Scientist: How does an antibody grip a surface where acidic side chains crowd around a few hydrophobic ones? That is the problem at this site on a bacterial acyl CoA binding protein.

Target: MSDSIENNQMELGQIQQDFEQACAKARQLPDVDPSDLLDLYALYKQAVVGDASGPRPGILDLRKQAKFDAWAAIKGMPVTEAMQSYTRRINELIEELYE

Starting antibody Fv: VH: EVQLQQSGAELVKPGASVKLSCTASGFTIRKKYMHWVKQRPEQGLEWIGRIYLRRGSIKYDPKFQGKATITADTSSNTAYLQLSSLTSEDTAVYYCARAYSMDYWGQGTTLTVSS VL: DIVLTQSQKFMSTSVGDRVSVTCKASQNVIIFLAWYQQKPGQSPKALIYSASSRYSGVPDRFTGSGSGTDFTLTISNVQSEDLAEYFCQQARSTPFTFGGGTKLEIK

Structure prediction before any mutation:
Amino acid sequence: MSDSIENNQMELGQIQQDFEQACAKARQLPDVDPSDLLDLYALYKQAVVGDASGPRPGILDLRKQAKFDAWAAIKGMPVTEAMQSYTRRINELIEELYE
Amino acid sequence: EVQLQQSGAELVKPGASVKLSCTASGFTIRKKYMHWVKQRPEQGLEWIGRIYLRRGSIKYDPKFQGKATITADTSSNTAYLQLSSLTSEDTAVYYCARAYSMDYWGQGTTLTVSS
Amino acid sequence: DIVLTQSQKFMSTSVGDRVSVTCKASQNVIIFLAWYQQKPGQSPKALIYSASSRYSGVPDRFTGSGSGTDFTLTISNVQSEDLAEYFCQQARSTPFTFGGGTKLEIK
Repeated sequence: MSDSIENNQMELGQIQQDFEQACAKARQLPDVDPSDLLDLYALYKQAVVGDASGPRPGILDLRKQAKFDAWAAIKGMPVTEAMQSYTRRINELIEELYE
Repeated sequence: EVQLQQSGAELVKPGASVKLSCTASGFTIRKKYMHWVKQRPEQGLEWIGRIYLRRGSIKYDPKFQGKATITADTSSNTAYLQLSSLTSEDTAVYYCARAYSMDYWGQGTTLTVSS
Repeated sequence: DIVLTQSQKFMSTSVGDRVSVTCKASQNVIIFLAWYQQKPGQSPKALIYSASSRYSGVPDRFTGSGSGTDFTLTISNVQSEDLAEYFCQQARSTPFTFGGGTKLEIK
């Protein structure tokens, strides 16, 4: 019981640390494909804010509408899963860009 | 090892079209940005555009819109550059390059457009 | 379009010297600047990405520096095989653009 709780806390700490490092890497990305940026936006919002809520942006701002729709499409994804998916995608992008 | 093998030199008449090829080995083009670059002695290096097959997206420099068509075939691991309505201004060496950073370049294809 | 200016079109140096090739961008490219080497009769070879990161196999005598609009490629302990033209290239935004090149002659 106690060891299981401590292991979960350590694992969550590592997940969050990896996510923060991935966010730092993301701020230094070039202008990659818009679909990749949209996927990263959705995962980031789910990780930091949680489920999408509020009114869907109107059709006069298609960029904001696409961002909201991408975020809303992963509603219910656990915060830790969103963090891990974001981190994995950032690391894959770096490989595709420079390796 | 990584290689980009480009098709051979072309001598064509004005008004024709040509399709240049760039075959990759040592990696899968579906997972990389693939670029085309034009080089002329007095105009230097000019980026034509790139294809990103993972997302199905293509970008061109506006100067090459309508002139250049970039395609690719994942089954043959080959990228293509088609140039239409050729003029003497299209006489150049054309390179393909991989990855967003253009970390590896093919050997180049010389295109000569002459009457 | 982001214009890259390499103000020195020709440079002459000797084996063992240190030489610096400069590149100035018309707009902020942050760190998204690359350097290429093109030897006579060859295709370009990638040296540096993201302003200062060397590709595997590139000698450590090639050093990239700078950010924003002002960038430098420094070649220390110049070797005879460094005879080439050197180009900067920005990857901040499309269309990607290249500098006009700097031809390095080795005496």

Colleague: It has to satisfy the charges while covering the nonpolar patches. All the structures and binding effects here are computed, and none is measured. Numbering runs sequentially along each chain.

Scientist: Take heavy Arg54Lys, in CDR-H2. The arginine forms a salt bridge with target Glu96 and sits near target Arg89.

Colleague: This mutant scores below the starting design, and its placement on the target is uncertain. The charge is retained, so arginine's reach or broad hydrogen-bonding tip may matter in this particular pose.

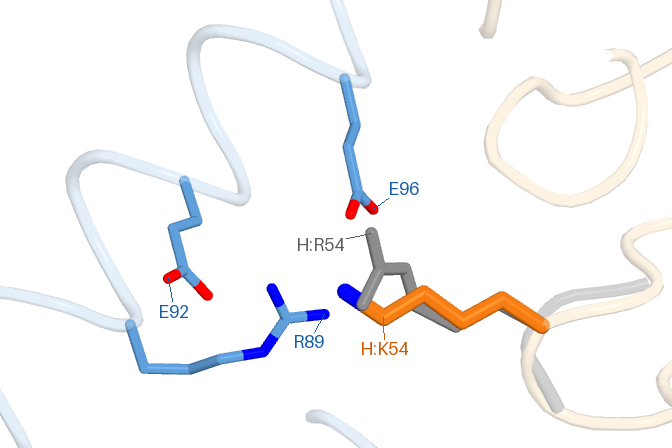
Heavy Arg54Lys laid onto the earlier pose, with the old side chain gray, the new one orange, and target Arg89, Glu92 and Glu96 blue. Here and below, any dashes link polar atoms that lie close in one sampled model; the text goes by what most predictions agree on, which may be fewer bonds.

Scientist: What about heavy Lys31Leu with heavy Ser101Lys? Lys31 grazes target Glu96, while Ser101, in CDR-H3, hydrogen-bonds to the backbone of target Leu97 and touches Tyr98.

Colleague: Predicted binding is about the same, so the starting design stays. Leu31 makes no lasting contact, and Lys101 rests on Tyr98 without the hydrogen bonds. Heavy Arg50 gains a salt bridge to target Asp33 while other contacts disappear, so gains and losses may cancel.

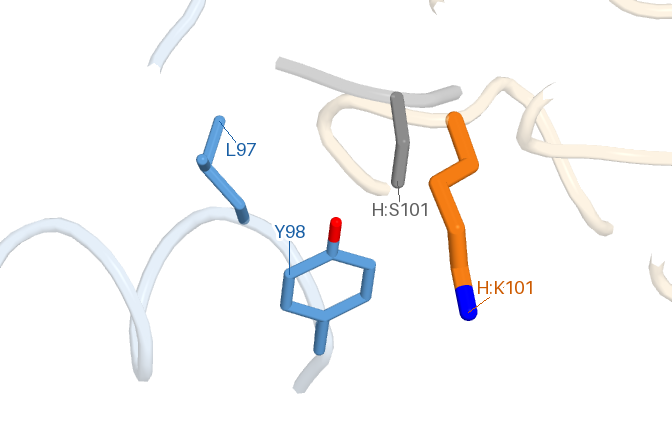
Heavy Ser101Lys with target Leu97 and Tyr98.

Scientist: And heavy Tyr52Ile with light Tyr55Leu? Heavy Tyr52 lies against target Asp33 and hydrogen-bonds to Asp36 and Glu96; light Tyr55 only brushes target Tyr98.

Colleague: The pair is predicted to bind worse, with no dependable pose. Isoleucine cannot replace those hydrogen bonds, which makes heavy 52 the likelier cause, though the changes are not separated.

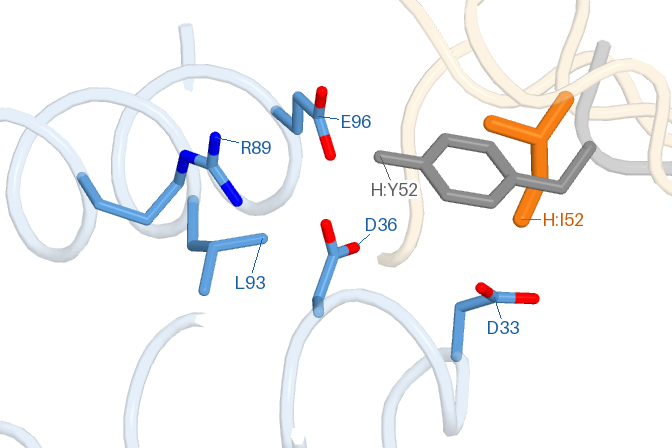
Heavy Tyr52Ile with target Asp33, Asp36, Arg89, Leu93 and Glu96.

Scientist: Consider heavy Arg55Val with heavy Tyr100Thr. Arg55 forms salt bridges with target Asp36 and Asp39. Tyr100 covers target Pro30, Val32 and Leu97 and hydrogen-bonds to the Asp31 backbone.

Colleague: These are expected to reduce affinity, and no clear binding arrangement emerges. A charge and a large ring vanish together, and either loss could be responsible.

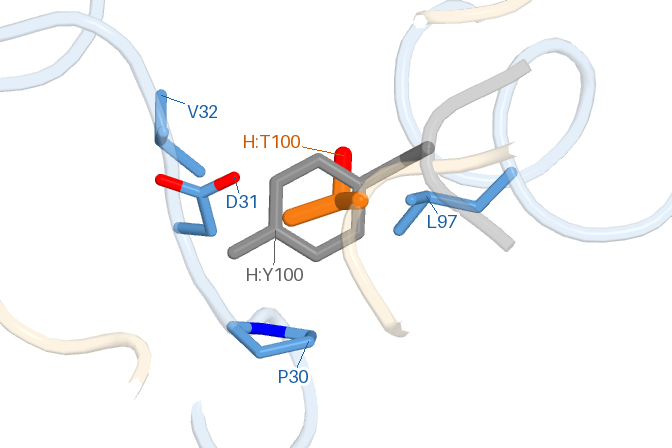
Heavy Tyr100Thr with target Pro30, Asp31, Val32 and Leu97.

Scientist: What does heavy Arg54Ser do, at the salt bridge to target Glu96?

Colleague: It scores below the starting design and has no reliable pose. Serine is short and neutral, so it presumably cannot stand in for that ion pair.

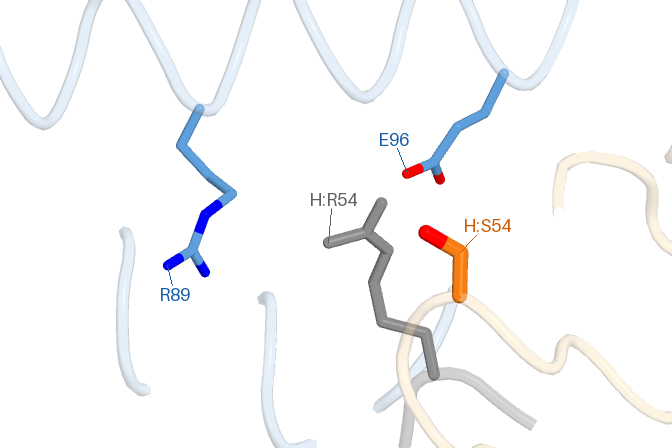
Heavy Arg54Ser with target Arg89 and Glu96.

Scientist: How about heavy Ser101Phe, replacing the serine that bonds to the target's Leu97 backbone and touches Tyr98?

Colleague: This one is predicted to bind better and becomes the current lead. Phe101 lies against Tyr98, and the pose shifts. Heavy Arg54 now pairs with target Glu99 and heavy Arg55 with Glu96, while the hydrogen bonds to Leu97 and several other contacts go. A ring probably covers Tyr98 better than serine or lysine does, though the rearranged charges may contribute.

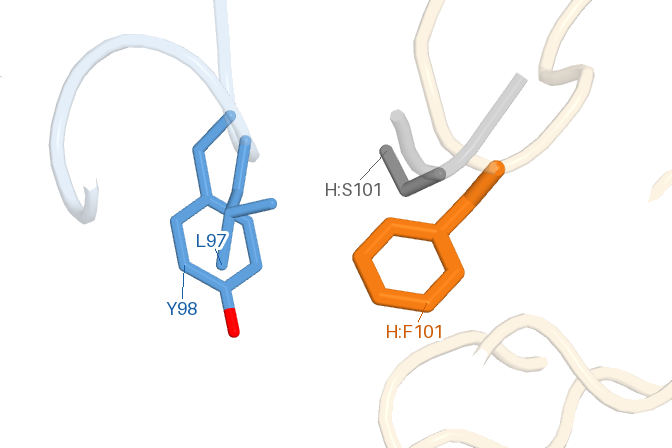
Heavy Ser101Phe with target Leu97 and Tyr98.

Scientist: Light Tyr49, in the framework, also leans on target Tyr98. What happens with Tyr49Phe?

Colleague: It scores level with the current lead and is not carried forward. Phenylalanine keeps the contact, suggesting that the hydroxyl adds little.

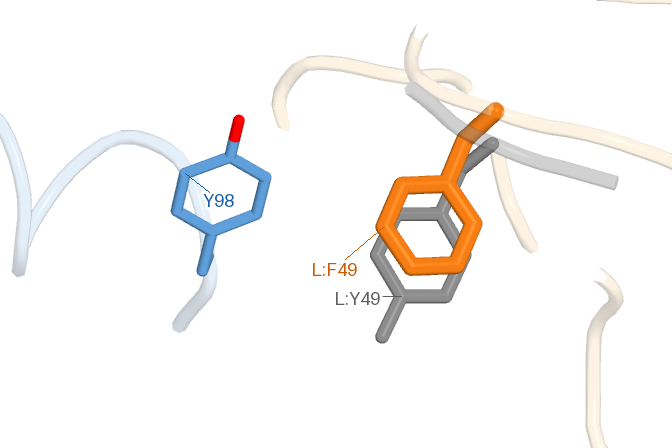
Light Tyr49Phe with target Tyr98.

Scientist: Now heavy Arg54Lys with light Arg92Lys. Arg54 currently pairs with target Glu99. Arg92, in CDR-L3, holds target Asp31 by a salt bridge and a backbone hydrogen bond.

Colleague: Together they are expected to enhance affinity, and both enter the current lead. Lys92 keeps both links, and Lys54 bridges Glu96 as well as Glu99. Arg54Lys alone scored below the starting design, so the shifted pose may suit lysine better, but the light change could also account for the gain.

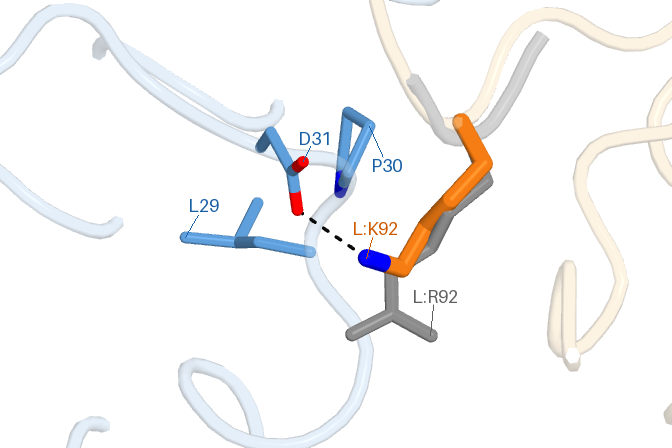
Light Arg92Lys with target Leu29, Pro30 and Asp31.

Scientist: What of heavy Tyr100Val with light Tyr49Lys? In this pose Tyr100 sits on target Pro30 and Leu97, and Tyr49 on target Tyr98.

Colleague: The mutant scores far below the current lead, with no settled position on the target. Losing both rings probably uncovers nonpolar surface, but the blame cannot be divided.

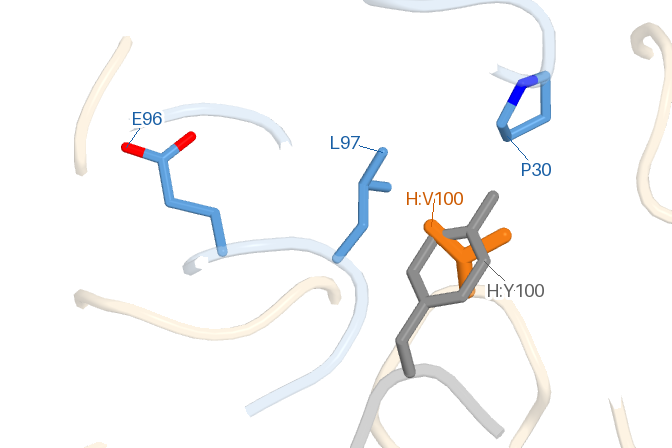
Heavy Tyr100Val with target Pro30, Glu96 and Leu97.

Scientist: And heavy Tyr100Gly with light Tyr49Leu, at those same contacts?

Colleague: Binding is predicted to be much worse, and the pose is again unresolved. Leucine remains hydrophobic, but glycine offers Pro30 and Leu97 no side chain and may loosen the loop.

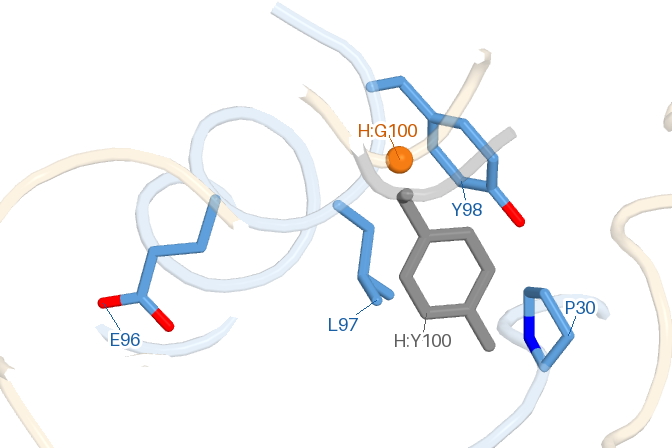
Heavy Tyr100Gly with target Pro30, Glu96, Leu97 and Tyr98.

Scientist: Suppose heavy Arg55Ala accompanies light Tyr49Lys. Arg55 now bridges target Glu92 and Glu96, near Arg89, and Tyr49 touches target Tyr98.

Colleague: That is expected to reduce affinity sharply. The pose moves, leaving Ala55 against target Asp36, while Lys49 touches Tyr98 and hydrogen-bonds to its backbone. Heavy Lys54 loses Glu99 and picks up Glu92, close to the like-charged Arg89. Removing Arg55's salt bridges is a plausible cause, although Lys49 may share it.

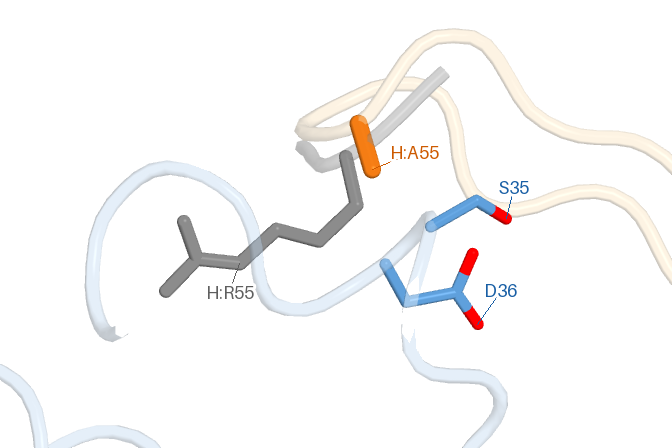
Heavy Arg55Ala with target Ser35 and Asp36, the old binder laid onto the new pose.

Scientist: What about heavy Tyr100Gln by itself, over target Pro30 and Leu97?

Colleague: It scores far below the current lead and cannot be placed with confidence. This isolates position 100: a flexible, polar side chain seems a poor replacement for a broad ring on that hydrophobic patch.

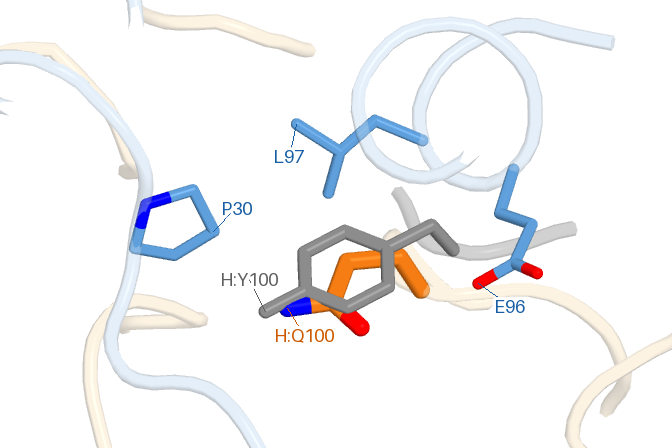
Heavy Tyr100Gln with target Pro30, Glu96 and Leu97.

Scientist: Then heavy Tyr100Ile with light Tyr49His, again facing target Pro30 and Leu97, and Tyr98, respectively?

Colleague: A large drop in affinity is expected, with no trustworthy pose. Like valine, isoleucine is hydrophobic but branched, so a flat ring may be what fits. The accompanying histidine leaves that inference open.

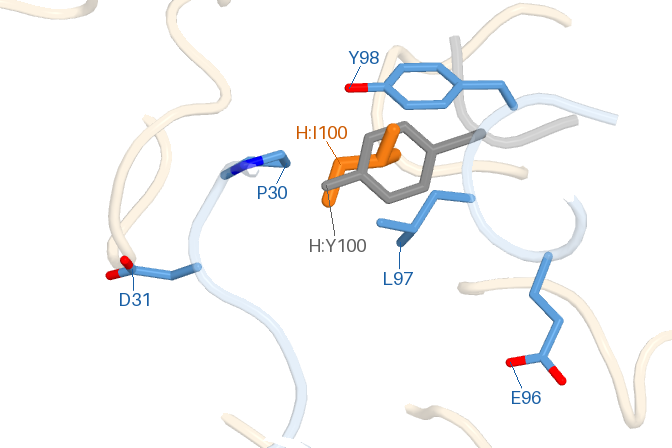
Heavy Tyr100Ile with target Pro30, Asp31, Glu96, Leu97 and Tyr98.

Scientist: Take light Ile30Leu with light Ser50Asp. Ile30, in CDR-L1, skims target Arg27, Gln28 and Leu29; Ser50, in CDR-L2, hydrogen-bonds to target Tyr98.

Colleague: The pair scores above the current lead and replaces it. Leu30 settles against Gln28, and Asp50 keeps the hydrogen bond while making closer contact with Tyr98. Heavy Arg50 also gains a salt bridge to target Asp33, and heavy Phe101 reaches Leu97. Leucine's shape may fit better, and a carboxylate is a good acceptor for a tyrosine hydroxyl, but neither change can be credited alone.

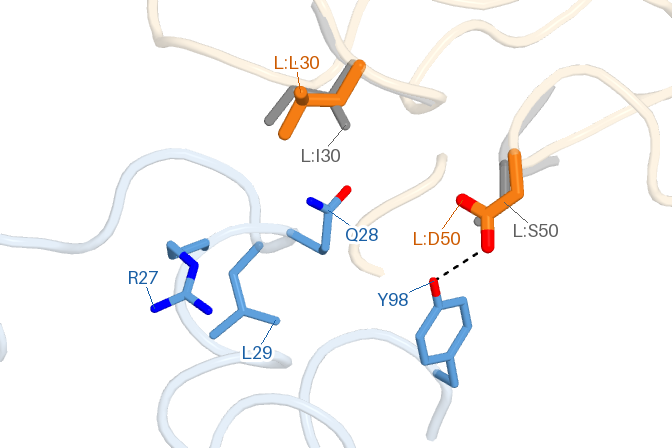
Light Ile30Leu and Ser50Asp with target Arg27, Gln28, Leu29 and Tyr98.

Scientist: How do heavy Tyr33Phe and light Phe32Tyr fare? Tyr33 now hardly contacts target Glu96, and Phe32 lies across target Gln28, Leu29 and Pro30.

Colleague: Expected affinity is essentially unchanged, so neither is kept. Phe33 rests against Glu96, and Tyr32 retains its contacts and adds a hydrogen bond to the Gln28 backbone. That bond may merely repay the cost of taking the hydroxyl out of water.

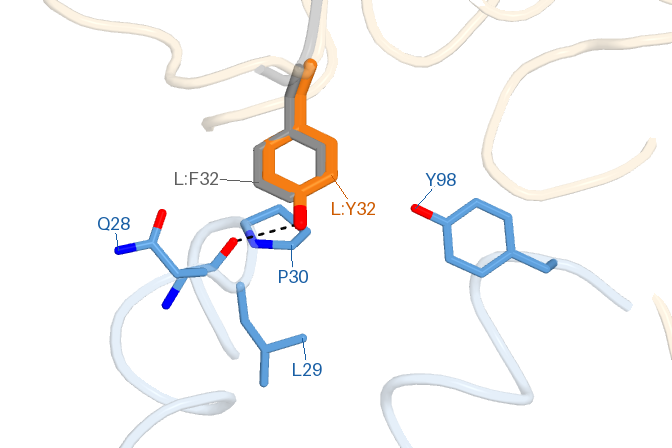
Light Phe32Tyr with target Gln28, Leu29, Pro30 and Tyr98.

Scientist: And heavy Tyr52Ala with light Ala91Trp? Tyr52 now lies on target Glu96 and hydrogen-bonds to Glu99, while Ala91 just reaches target Pro30.

Colleague: This mutant is predicted to bind far worse. Trp91 contacts Pro30 and Tyr98, but Ala52 has no stable partner. Heavy Lys54 loses both salt bridges, and heavy Arg55 trades Glu92 for Asp36. Tyr52 may brace that network, or the bulky tryptophan may displace it.

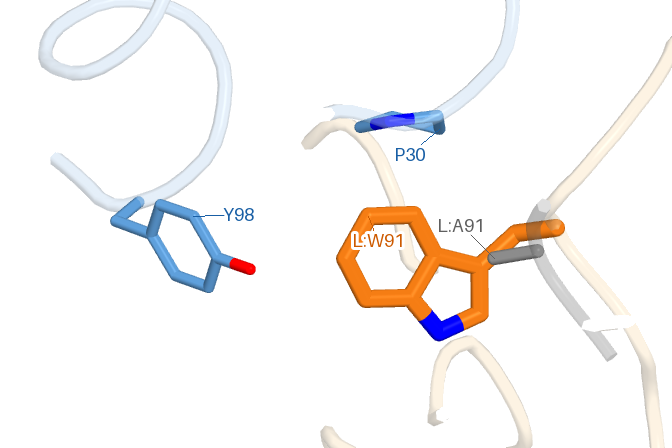
Light Ala91Trp with target Pro30 and Tyr98.

Scientist: Which design comes out best overall?

Colleague: The one carrying heavy Arg54Lys and Ser101Phe with light Ile30Leu, Ser50Asp and Arg92Lys. It scores far above the start, although its predicted interface is only moderately confident.

Final design: VH: EVQLQQSGAELVKPGASVKLSCTASGFTIRKKYMHWVKQRPEQGLEWIGRIYLKRGSIKYDPKFQGKATITADTSSNTAYLQLSSLTSEDTAVYYCARAYFMDYWGQGTTLTVSS VL: DIVLTQSQKFMSTSVGDRVSVTCKASQNVLIFLAWYQQKPGQSPKALIYDASSRYSGVPDRFTGSGSGTDFTLTISNVQSEDLAEYFCQQAKSTPFTFGGGTKLEIK

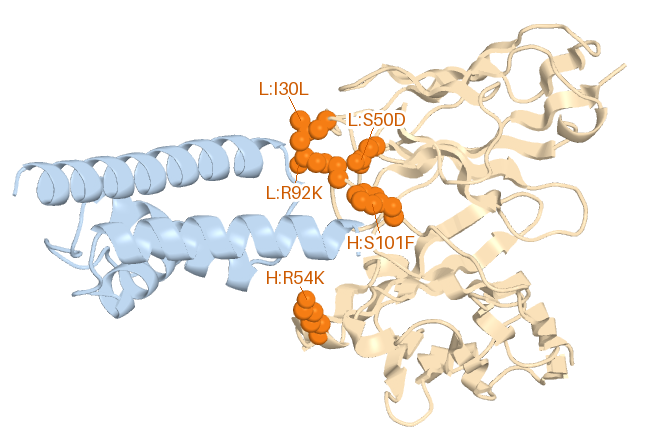
The whole final complex, with the target pale blue, the binder pale orange and the side chains that differ from the start as orange spheres.

Scientist: So what does this target want from a binder?

Colleague: The predictions favor aromatic rings on the nonpolar patches: heavy Tyr100 over target Pro30 and Leu97, heavy Phe101 over Leu97 and Tyr98, light Tyr or Phe at 49 against Tyr98, and either ring at light 32 across Gln28 to Pro30. Light Leu30 and Asp50 are favored as a pair, meeting target Gln28 and Tyr98.

Around these, they favor positive charge facing the target's acids. Heavy Lys54 and Arg55 engage Glu92, Glu96 and Glu99, with heavy Tyr52 alongside; heavy Arg50 and Lys59 meet Asp33, and light Lys92 meets Asp31. The choice between lysine and arginine may depend on the pose.

Above all, the predictions argue against giving up the ring at heavy 100. They also disfavor serine at heavy 54 and, on evidence from paired changes only, small or aliphatic residues at heavy 52 and 55 and removing the benzene ring at light 49.